Fitting a minibinder to a charged surface of a DUF4279 protein

The site on this target, a DUF4279 domain-containing protein from unclassified Acidobacteriota, poses a problem of mixed chemistry. Its strands interleave hydrophobic and charged side chains, and they are flanked by a basic loop and an acidic tail. A binder has to cover nonpolar surface while compensating the polar groups that it takes out of water.

The target sequence is: MSCVLRAIGTSFDVDAFLKDSELKADPAFHRGEPKLPGRSEGPKRAASGFNVGVGEADSDDLAAQIRDATEFLNEHEDELRRLASFPGVEEVCLDFVIRRQDVAAQSDLFPADLLWRAGALDIDLVVTHVTIAEEVH

The starting minibinder, of 69 residues, is: MAEVESNDPEVKEGILEIAEERGLDLEEDFEEILLYVIRDPDFFPGGLLEVTKYIKDGKVVFDIIDLNK

Co-folded model of the target and the binder:
């Protein structure tokens, strides 16, 4: 599972946006729905929004995730402009997954072209660091 | 056979529910399941998350700690 684009807003009519959209949300979620569908009396979602995958790059190949995200921004530029100005949208981001390696230092390069393109569309970059440590016991 | 523990009960329940809904194996597909949960802003609004995988009584355990709590 690779980089995703995510949009969120407390007054965001996500279904209205997606109705005419080429984007394939997985998932879309709606304010007021239970967080856990099996617990109807539990906490409710505070906002509406969606995630959409931007490519097929693996979580351990950040360079491929960046290429996929850049191509996604280029391919869907008009749609993403509509998203950025859509009533109720509060946050739009690209969420990259970086596997933390067991090394003294890890540097990951985000190219200026990606930064410029995301900025032009008012899209934040989020970096999600994943570490799974094994203990012997 | 695998178990999930967490200092955030909703994260634990979210992992178990996503594994069941999507037909994913808790042990073999743990990273995929985890990503679905941490990309949901209602479960994980951001910050630092640590996962420890260990064996207890012959079972694999994933212990998930939200370090912002």
């Amino acid at each position: 599972m690779s980089c995703v684009l995510r949009a969120i807003g407390t007054s965001f009519d996500v279904d209205a946006f997606l109705k005419d959209s080429e984007l394939k949300a997985d998932p879309a979620f709606h304010r007021g729905e239970p967080k856990l569908p099996g617990r109807s009396e539990g906490p409710k979602r505070a906002a509406s929004g969606f995630n959409v995958g931007v490519g097929e790059a693996d979580s351990d190949d950040l360079a491929a995730q960046i290429r996929d995200a850049t191509e996604f921004l280029n391919e869907h530029e008009d749609e993403l402009r509509r998203l950025a100005s859509f009533p109720g949208v509060e946050e739009v981001c690209l969420d990259f997954v970086i596997r933390r390696q067991d090394v003294a230092a890890q540097s990951d390069l985000f190219p200026a072209d990606l930064l410029w393109r995301a900025g032009a569309l008012d899209i934040d970059l989020v970096v999600t660091h994943v570490t799974i440590a094994e203990e012997v016991h | 056979m695998a178990e999930v523990e967490s200092n955030d009960p909703e994260v634990k329940e979210g992992i178990l529910e996503i594994a069941e809904e999507r037909g994913l194996d808790l042990e073999e597909d743990f990273e995929e399941i985890l990503l679905y949960v941490i990309r949901d802003p209602d479960f994980f609004p951001g910050g630092l998350l640590e996962v420890t995988k260990y064996i207890k009584d012959g079972k694999v355990v994933f212990d998930i700690i939200d370090l912002n709590k």

All structures here are computational predictions, and each effect is calculated from their interfaces rather than measured.

At the start, the binder's first helix and the loop after its second helix meet the target's basic loop, around K35 and L36. The second helix lies across the target's strands and N-terminus, and the second strand pairs with the target's tail. Each step mutates the parent sequence, meaning the best design so far.

Step 1 makes the mutation K53->V in the binder's second strand, and predicted binding is reduced. The lysine forms a salt bridge with target E134, while its backbone hydrogen-bonds to target A133 and E135. The variant cannot be placed reliably, so the contacts do not reveal which loss matters.

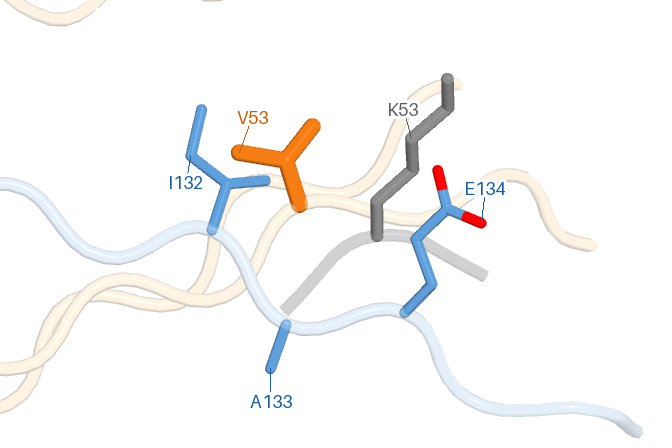
K53->V, with the variant laid onto the earlier pose, showing the old side chain in gray, the new one in orange and target I132, A133 and E134 in blue. Only one of the repeated predictions is pictured each time, with dashes for its possible hydrogen bonds; the description keeps to bonds found in a majority of the models.

Step 2 combines F43->D in the binder's loop with K53->Y, leaving predicted binding about the same. F43 rests against target K35 and L36, whereas aspartate forms a salt bridge with that lysine. Y53 keeps only the backbone bond to target A133. Binder V51 gains a backbone bond to target T131, but contacts with target M1, R6 and K35 lapse elsewhere. Gains and losses may cancel, and neither mutation is kept.

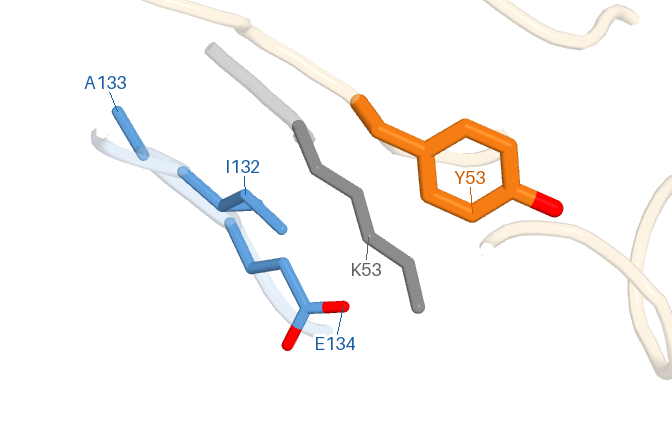
K53->Y beside target I132, A133 and E134.

In step 3, E31->D and L35->N alter the second helix, with a neutral predicted effect. The shorter D31 loses the salt bridge to target R99, and polar N35 retains target M1 but leaves target V97. New bonds from binder R39 to target D95 may compensate. The parent sequence stands.

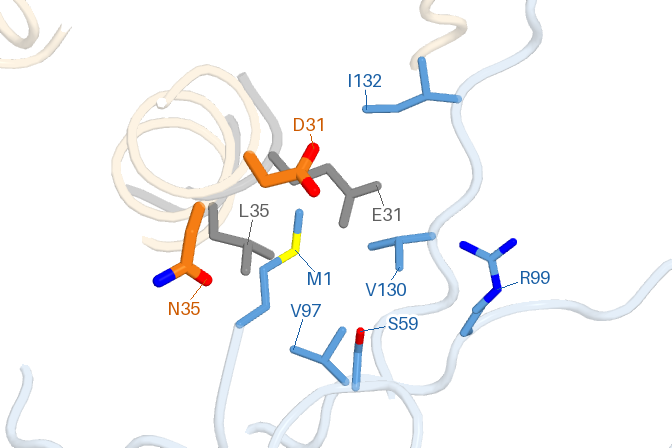
E31->D and L35->N among target M1, V97, R99 and I132.

Step 4 introduces D42->S in the binder's loop, and the modelled interface improves. Serine replaces a salt bridge to target R45 with a hydrogen bond and preserves the backbone bond to target K35. Binder R39 also engages the side chain and backbone of target D95, although a few other contacts disappear. A small neutral residue may be cheaper to desolvate here, particularly as binder D40 already pairs with target R45. The mutation is carried forward.

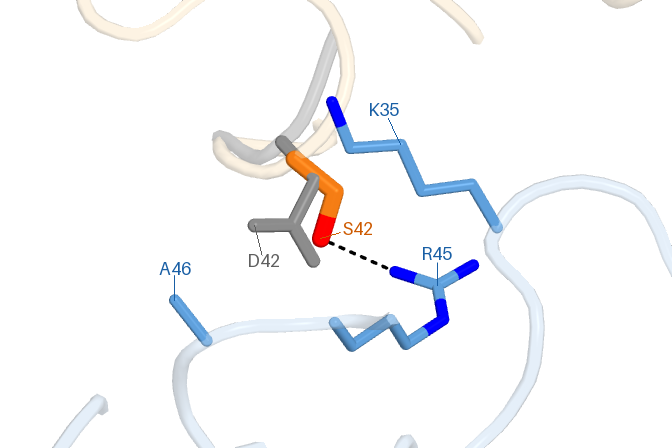
D42->S beside target K35, R45 and A46.

Step 5 pairs E13->I in the first helix with P41->F in the loop; by the model, the variant is about as likely to bind. I13 still touches target L36 and R39 but cannot form a salt bridge to the arginine. P41 sits on target I8 and F29, whereas phenylalanine lies against target K35, L36 and P37. This looks like an exchange of one patch for another, and it is not retained.

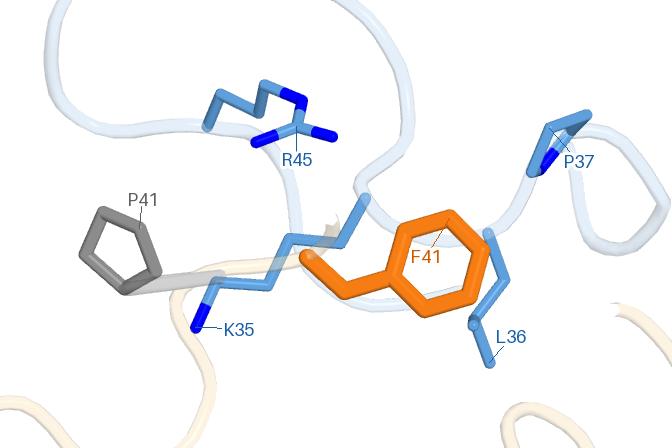
P41->F near target K35, L36, P37 and R45, with the old binder laid onto the new pose.

With E31->V in the second helix and D63->R in the third strand, step 6 is expected to give a stronger binder. Valine lies against target R99 in place of the former salt bridge. D63 has no stable partner, but arginine pairs with target E135. Nonpolar contact with the arginine's stem and a positive charge near the acidic tail could each help, and this step cannot separate them. Both enter the parent sequence.

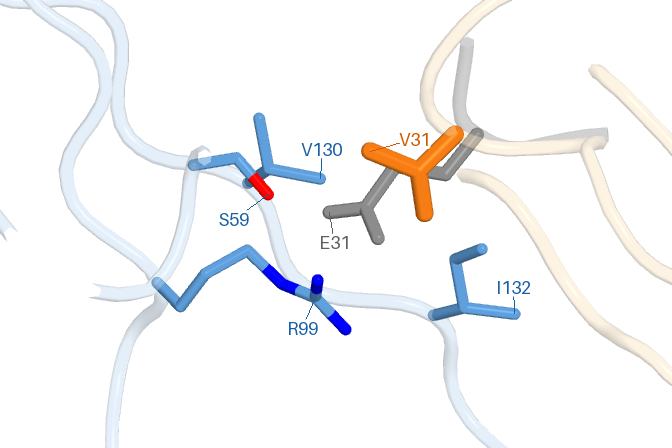
E31->V among target S59, R99, V130 and I132.

Step 7 makes G14->Y in the first helix and the reversion S42->D, and predicted binding is essentially unchanged. Tyrosine reaches target L36, which glycine only grazes. D42 recovers its salt bridge to target R45 and bonds to the backbone of target A46, while binder R39 loses its salt bridge to target D95. Given step 4, tyrosine may be offsetting a cost of aspartate. Neither is adopted.

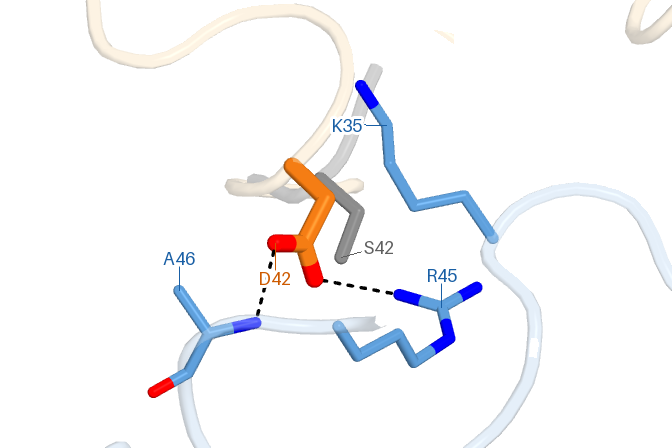
S42->D beside target K35, R45 and A46.

In step 8, R22->I in the first helix accompanies P41->I, and the modelled interface deteriorates sharply. The salt bridge from R22 to target D26 disappears, as does the proline's contact with target I8 and F29, and neither isoleucine finds a lasting partner. Proline may also hold the loop in shape, but the damage cannot be assigned to either mutation alone.

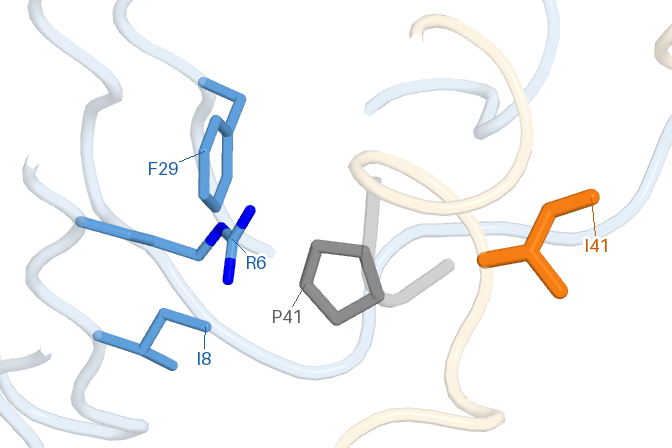
P41->I with target R6, I8 and F29.

Step 9 tests R39->H in the binder's second helix, and the predicted effect is negative. Arginine hydrogen-bonds to the backbones of target S2 and D95 and forms a salt bridge with the latter. Histidine keeps the contact with target V4 and the main-chain bonds to target R6 and N51, but merely touches the aspartate. It probably lacks the reach and steady charge that this network needs.

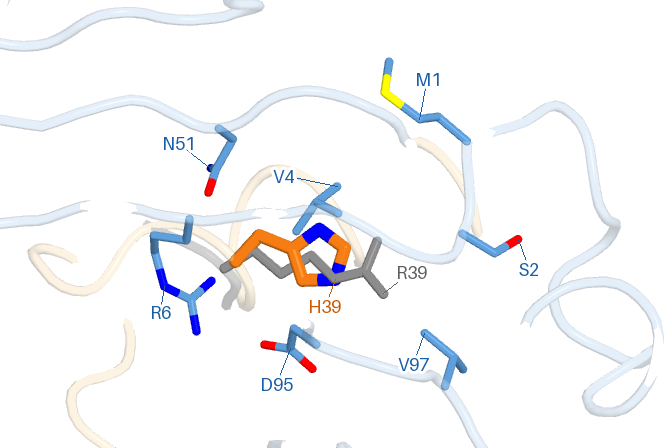
Binder R39->H among target S2, V4, R6, N51 and D95.

Step 10 places G46->F in the binder's loop, with no appreciable change in predicted binding. Neither residue makes a consistent contact with the target, so the ring appears to add nothing in this setting. The parent sequence keeps its glycine.

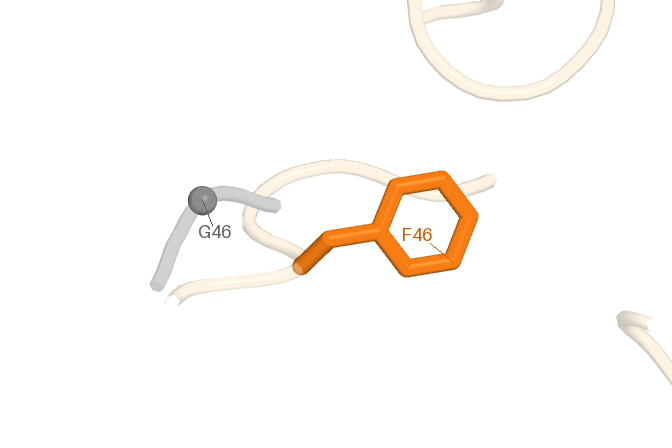
G46->F, with the old binder laid onto the new pose and no target residue near enough to draw.

Step 11 brings E32->D and R39->E to the second helix, and the design is far less likely to bind, by the model. In the parent sequence, E32 touches target M1 and R39 pairs with target D95; the variant has no dependable placement. Repulsion between the new glutamate and that aspartate is a plausible cause, although E32->D may contribute.

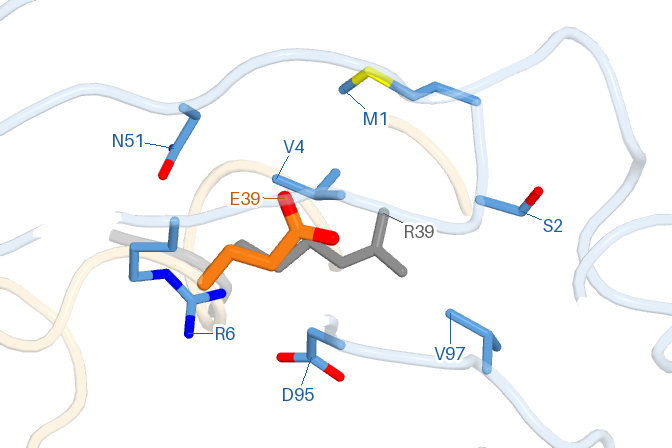
Binder R39->E with target S2, V4, R6, N51 and D95.

The mutations of step 12, V51->L and R63->K in the binder's strands, are expected to give a weaker binder. Leucine preserves the contact with target I132 and the backbone bond to target A133, but lysine does not sustain the salt bridge to target E135. Binder F30 also leaves target I132. Either lysine's shorter reach or crowding by leucine could be responsible.

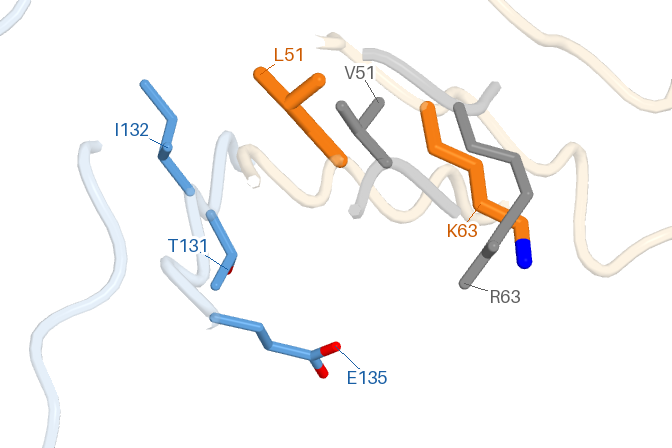
V51->L and R63->K beside target T131, I132 and E135.

Step 13 combines E13->W with L35->M, and predicted binding falls. Tryptophan stays against target R39 but gives up the salt bridge and the contact with target L36. Methionine touches target V130 in addition to M1 and V97, while binder F30 loses target I132. The added contact apparently fails to repay the losses, though neither mutation is isolated.

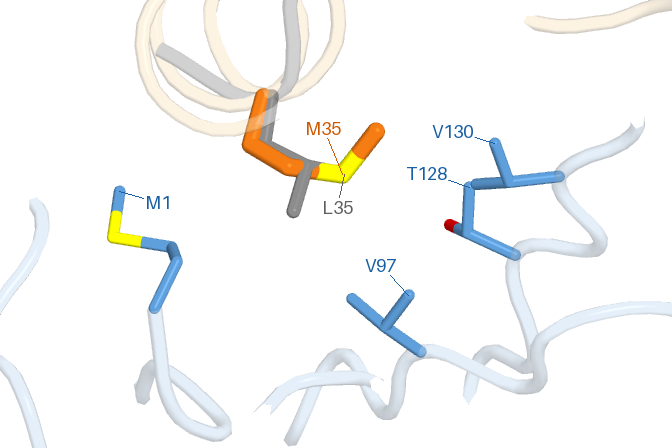
L35->M among target M1, V97, T128 and V130.

For step 14, R22->N with V51->L, the predicted effect is strongly negative. No reliable bound arrangement emerges, so any explanation rests on the old contacts. Asparagine cannot reproduce the salt bridge to target D26, and leucine may disturb the strand beside target I132 and A133.

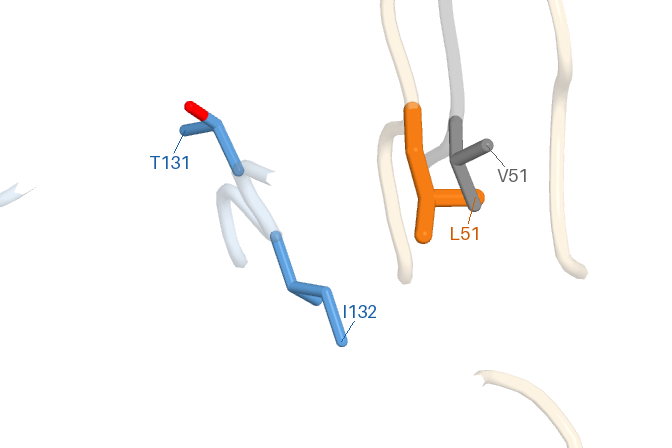
V51->L with target T131 and I132.

Step 15 introduces V31->Q and S42->W, and the modelled interface deteriorates. Glutamine hydrogen-bonds to target S59 and R99 and touches target V130. Tryptophan spreads over target K35, K44 and R45 but lacks serine's hydrogen bond to the arginine. Binder E10 and E13 also lose some contact with that loop. The cost of burying an amide, or bulk at position 42, may outweigh the new interactions.

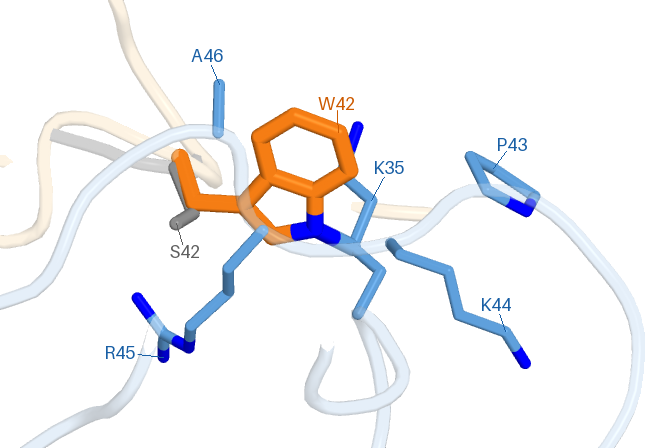
S42->W beside target K35, K44 and R45.

Step 16 replaces two glycines through G14->A and G46->F, and predicted binding is improved. Alanine, like glycine, only brushes target L36, but F46 now rests on target V126. Since G46->F alone is neutral in the same parent sequence, alanine seems to be needed, either in its own right or together with the ring. It may stabilize the first helix, although its contacts do not explain the gain. Both mutations are carried forward.

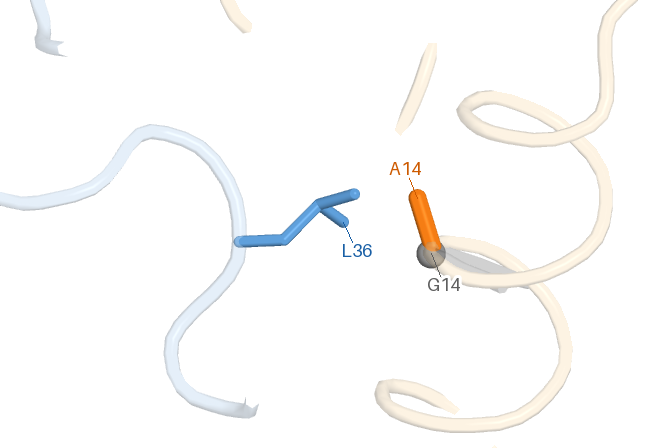
G14->A beside target L36.

Step 17 makes the reversion V31->E, which is less likely to bind, by the model. Glutamate restores the salt bridge to target R99 and touches target V130, where valine simply lies against the arginine. The ion pair may not repay the cost of desolvating a carboxylate beside hydrophobic surface. This single mutation supports a contribution from valine in step 6.

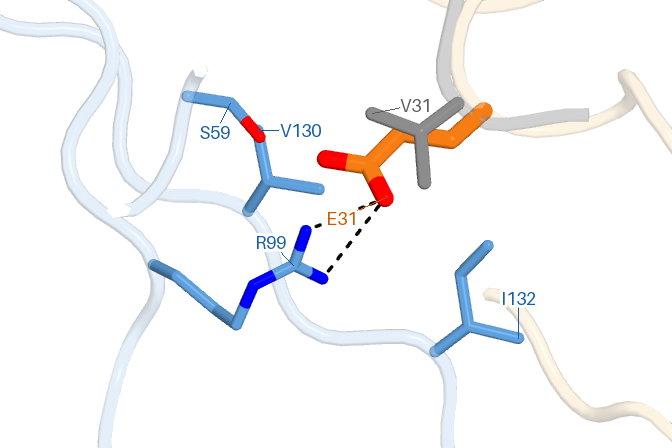
V31->E among target S59, R99, V130 and I132.

In step 18, K53->M reduces predicted binding. Methionine keeps the backbone bonds to target A133 and E135 and the contact with target E134, so the contacts offer no explanation. Loss of longer-range attraction to the acidic tail is one possibility.

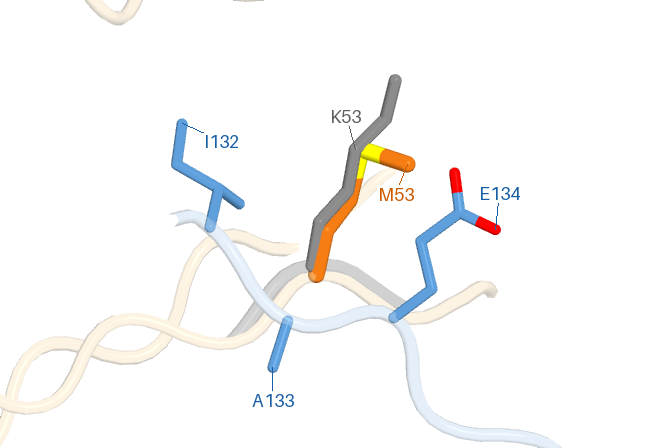
K53->M beside target I132, A133 and E134.

Step 19 joins V31->E to V51->L, and the result is expected to be a much weaker binder. E31 again pairs with target R99 and L51 keeps valine's contacts, but binder F30 loses target I132 and binder E32 loses target M1. The drop exceeds that of V31->E alone, which implicates leucine. Beta-branched valine may suit the strand better and leave room for F30.

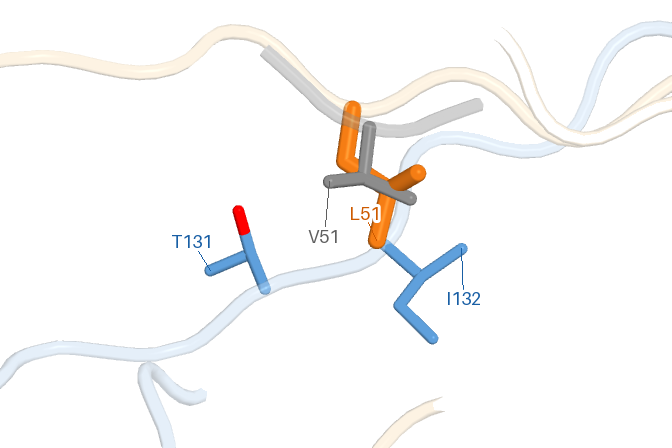
V51->L next to target T131 and I132.

The best design is that of step 16, carrying G14->A, E31->V, D42->S, G46->F and D63->R. Its predicted binding is far better than that of the starting design, and its interface is modelled with moderate confidence.

Its sequence is: MAEVESNDPEVKEAILEIAEERGLDLEEDFVEILLYVIRDPSFFPFGLLEVTKYIKDGKVVFRIIDLNK

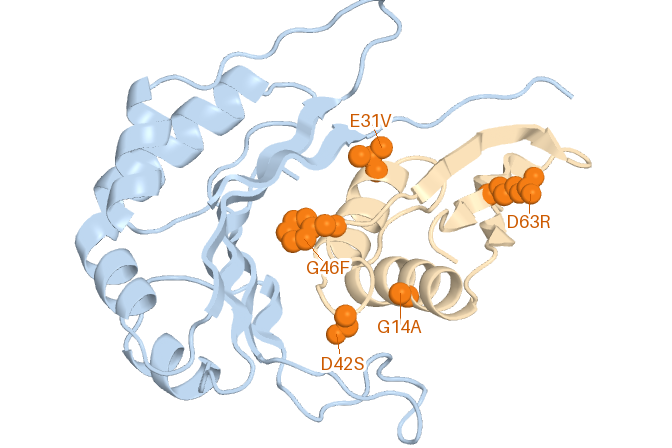
The whole final complex, with the target in pale blue, the binder in pale orange and the side chains that differ from the start as orange spheres.

The predictions favor a binder with arginine at position 39, reaching target D95 and the backbone of target S2, surrounded by nonpolar contacts. In the binder, L35 and Y36 cover target M1, P41 meets target I8 and F29, and F30 and V51 share target I132. Position 31 prefers valine to glutamate, despite the neighboring target R99. Phenylalanine at 46, on target V126, is favored in company with alanine at 14.

Toward the target's basic loop, the models favor the acidic binder residues E10, E13 and D40, with a small hydrogen-bonding serine at 42, while binder R22 pairs with target D26. Along the acidic tail they favor backbone pairing through V51 and K53; tyrosine at 53 is tolerated alongside F43->D, but valine and methionine are not favored. Arginine at 63 is less certain, since it is never isolated and its salt bridge is absent from the final model. The predictions argue against histidine or glutamate at 39 and leucine at 51 and, on the evidence of paired mutations only, against removing R22, placing isoleucine at 41 or putting tryptophan at 13 or 42.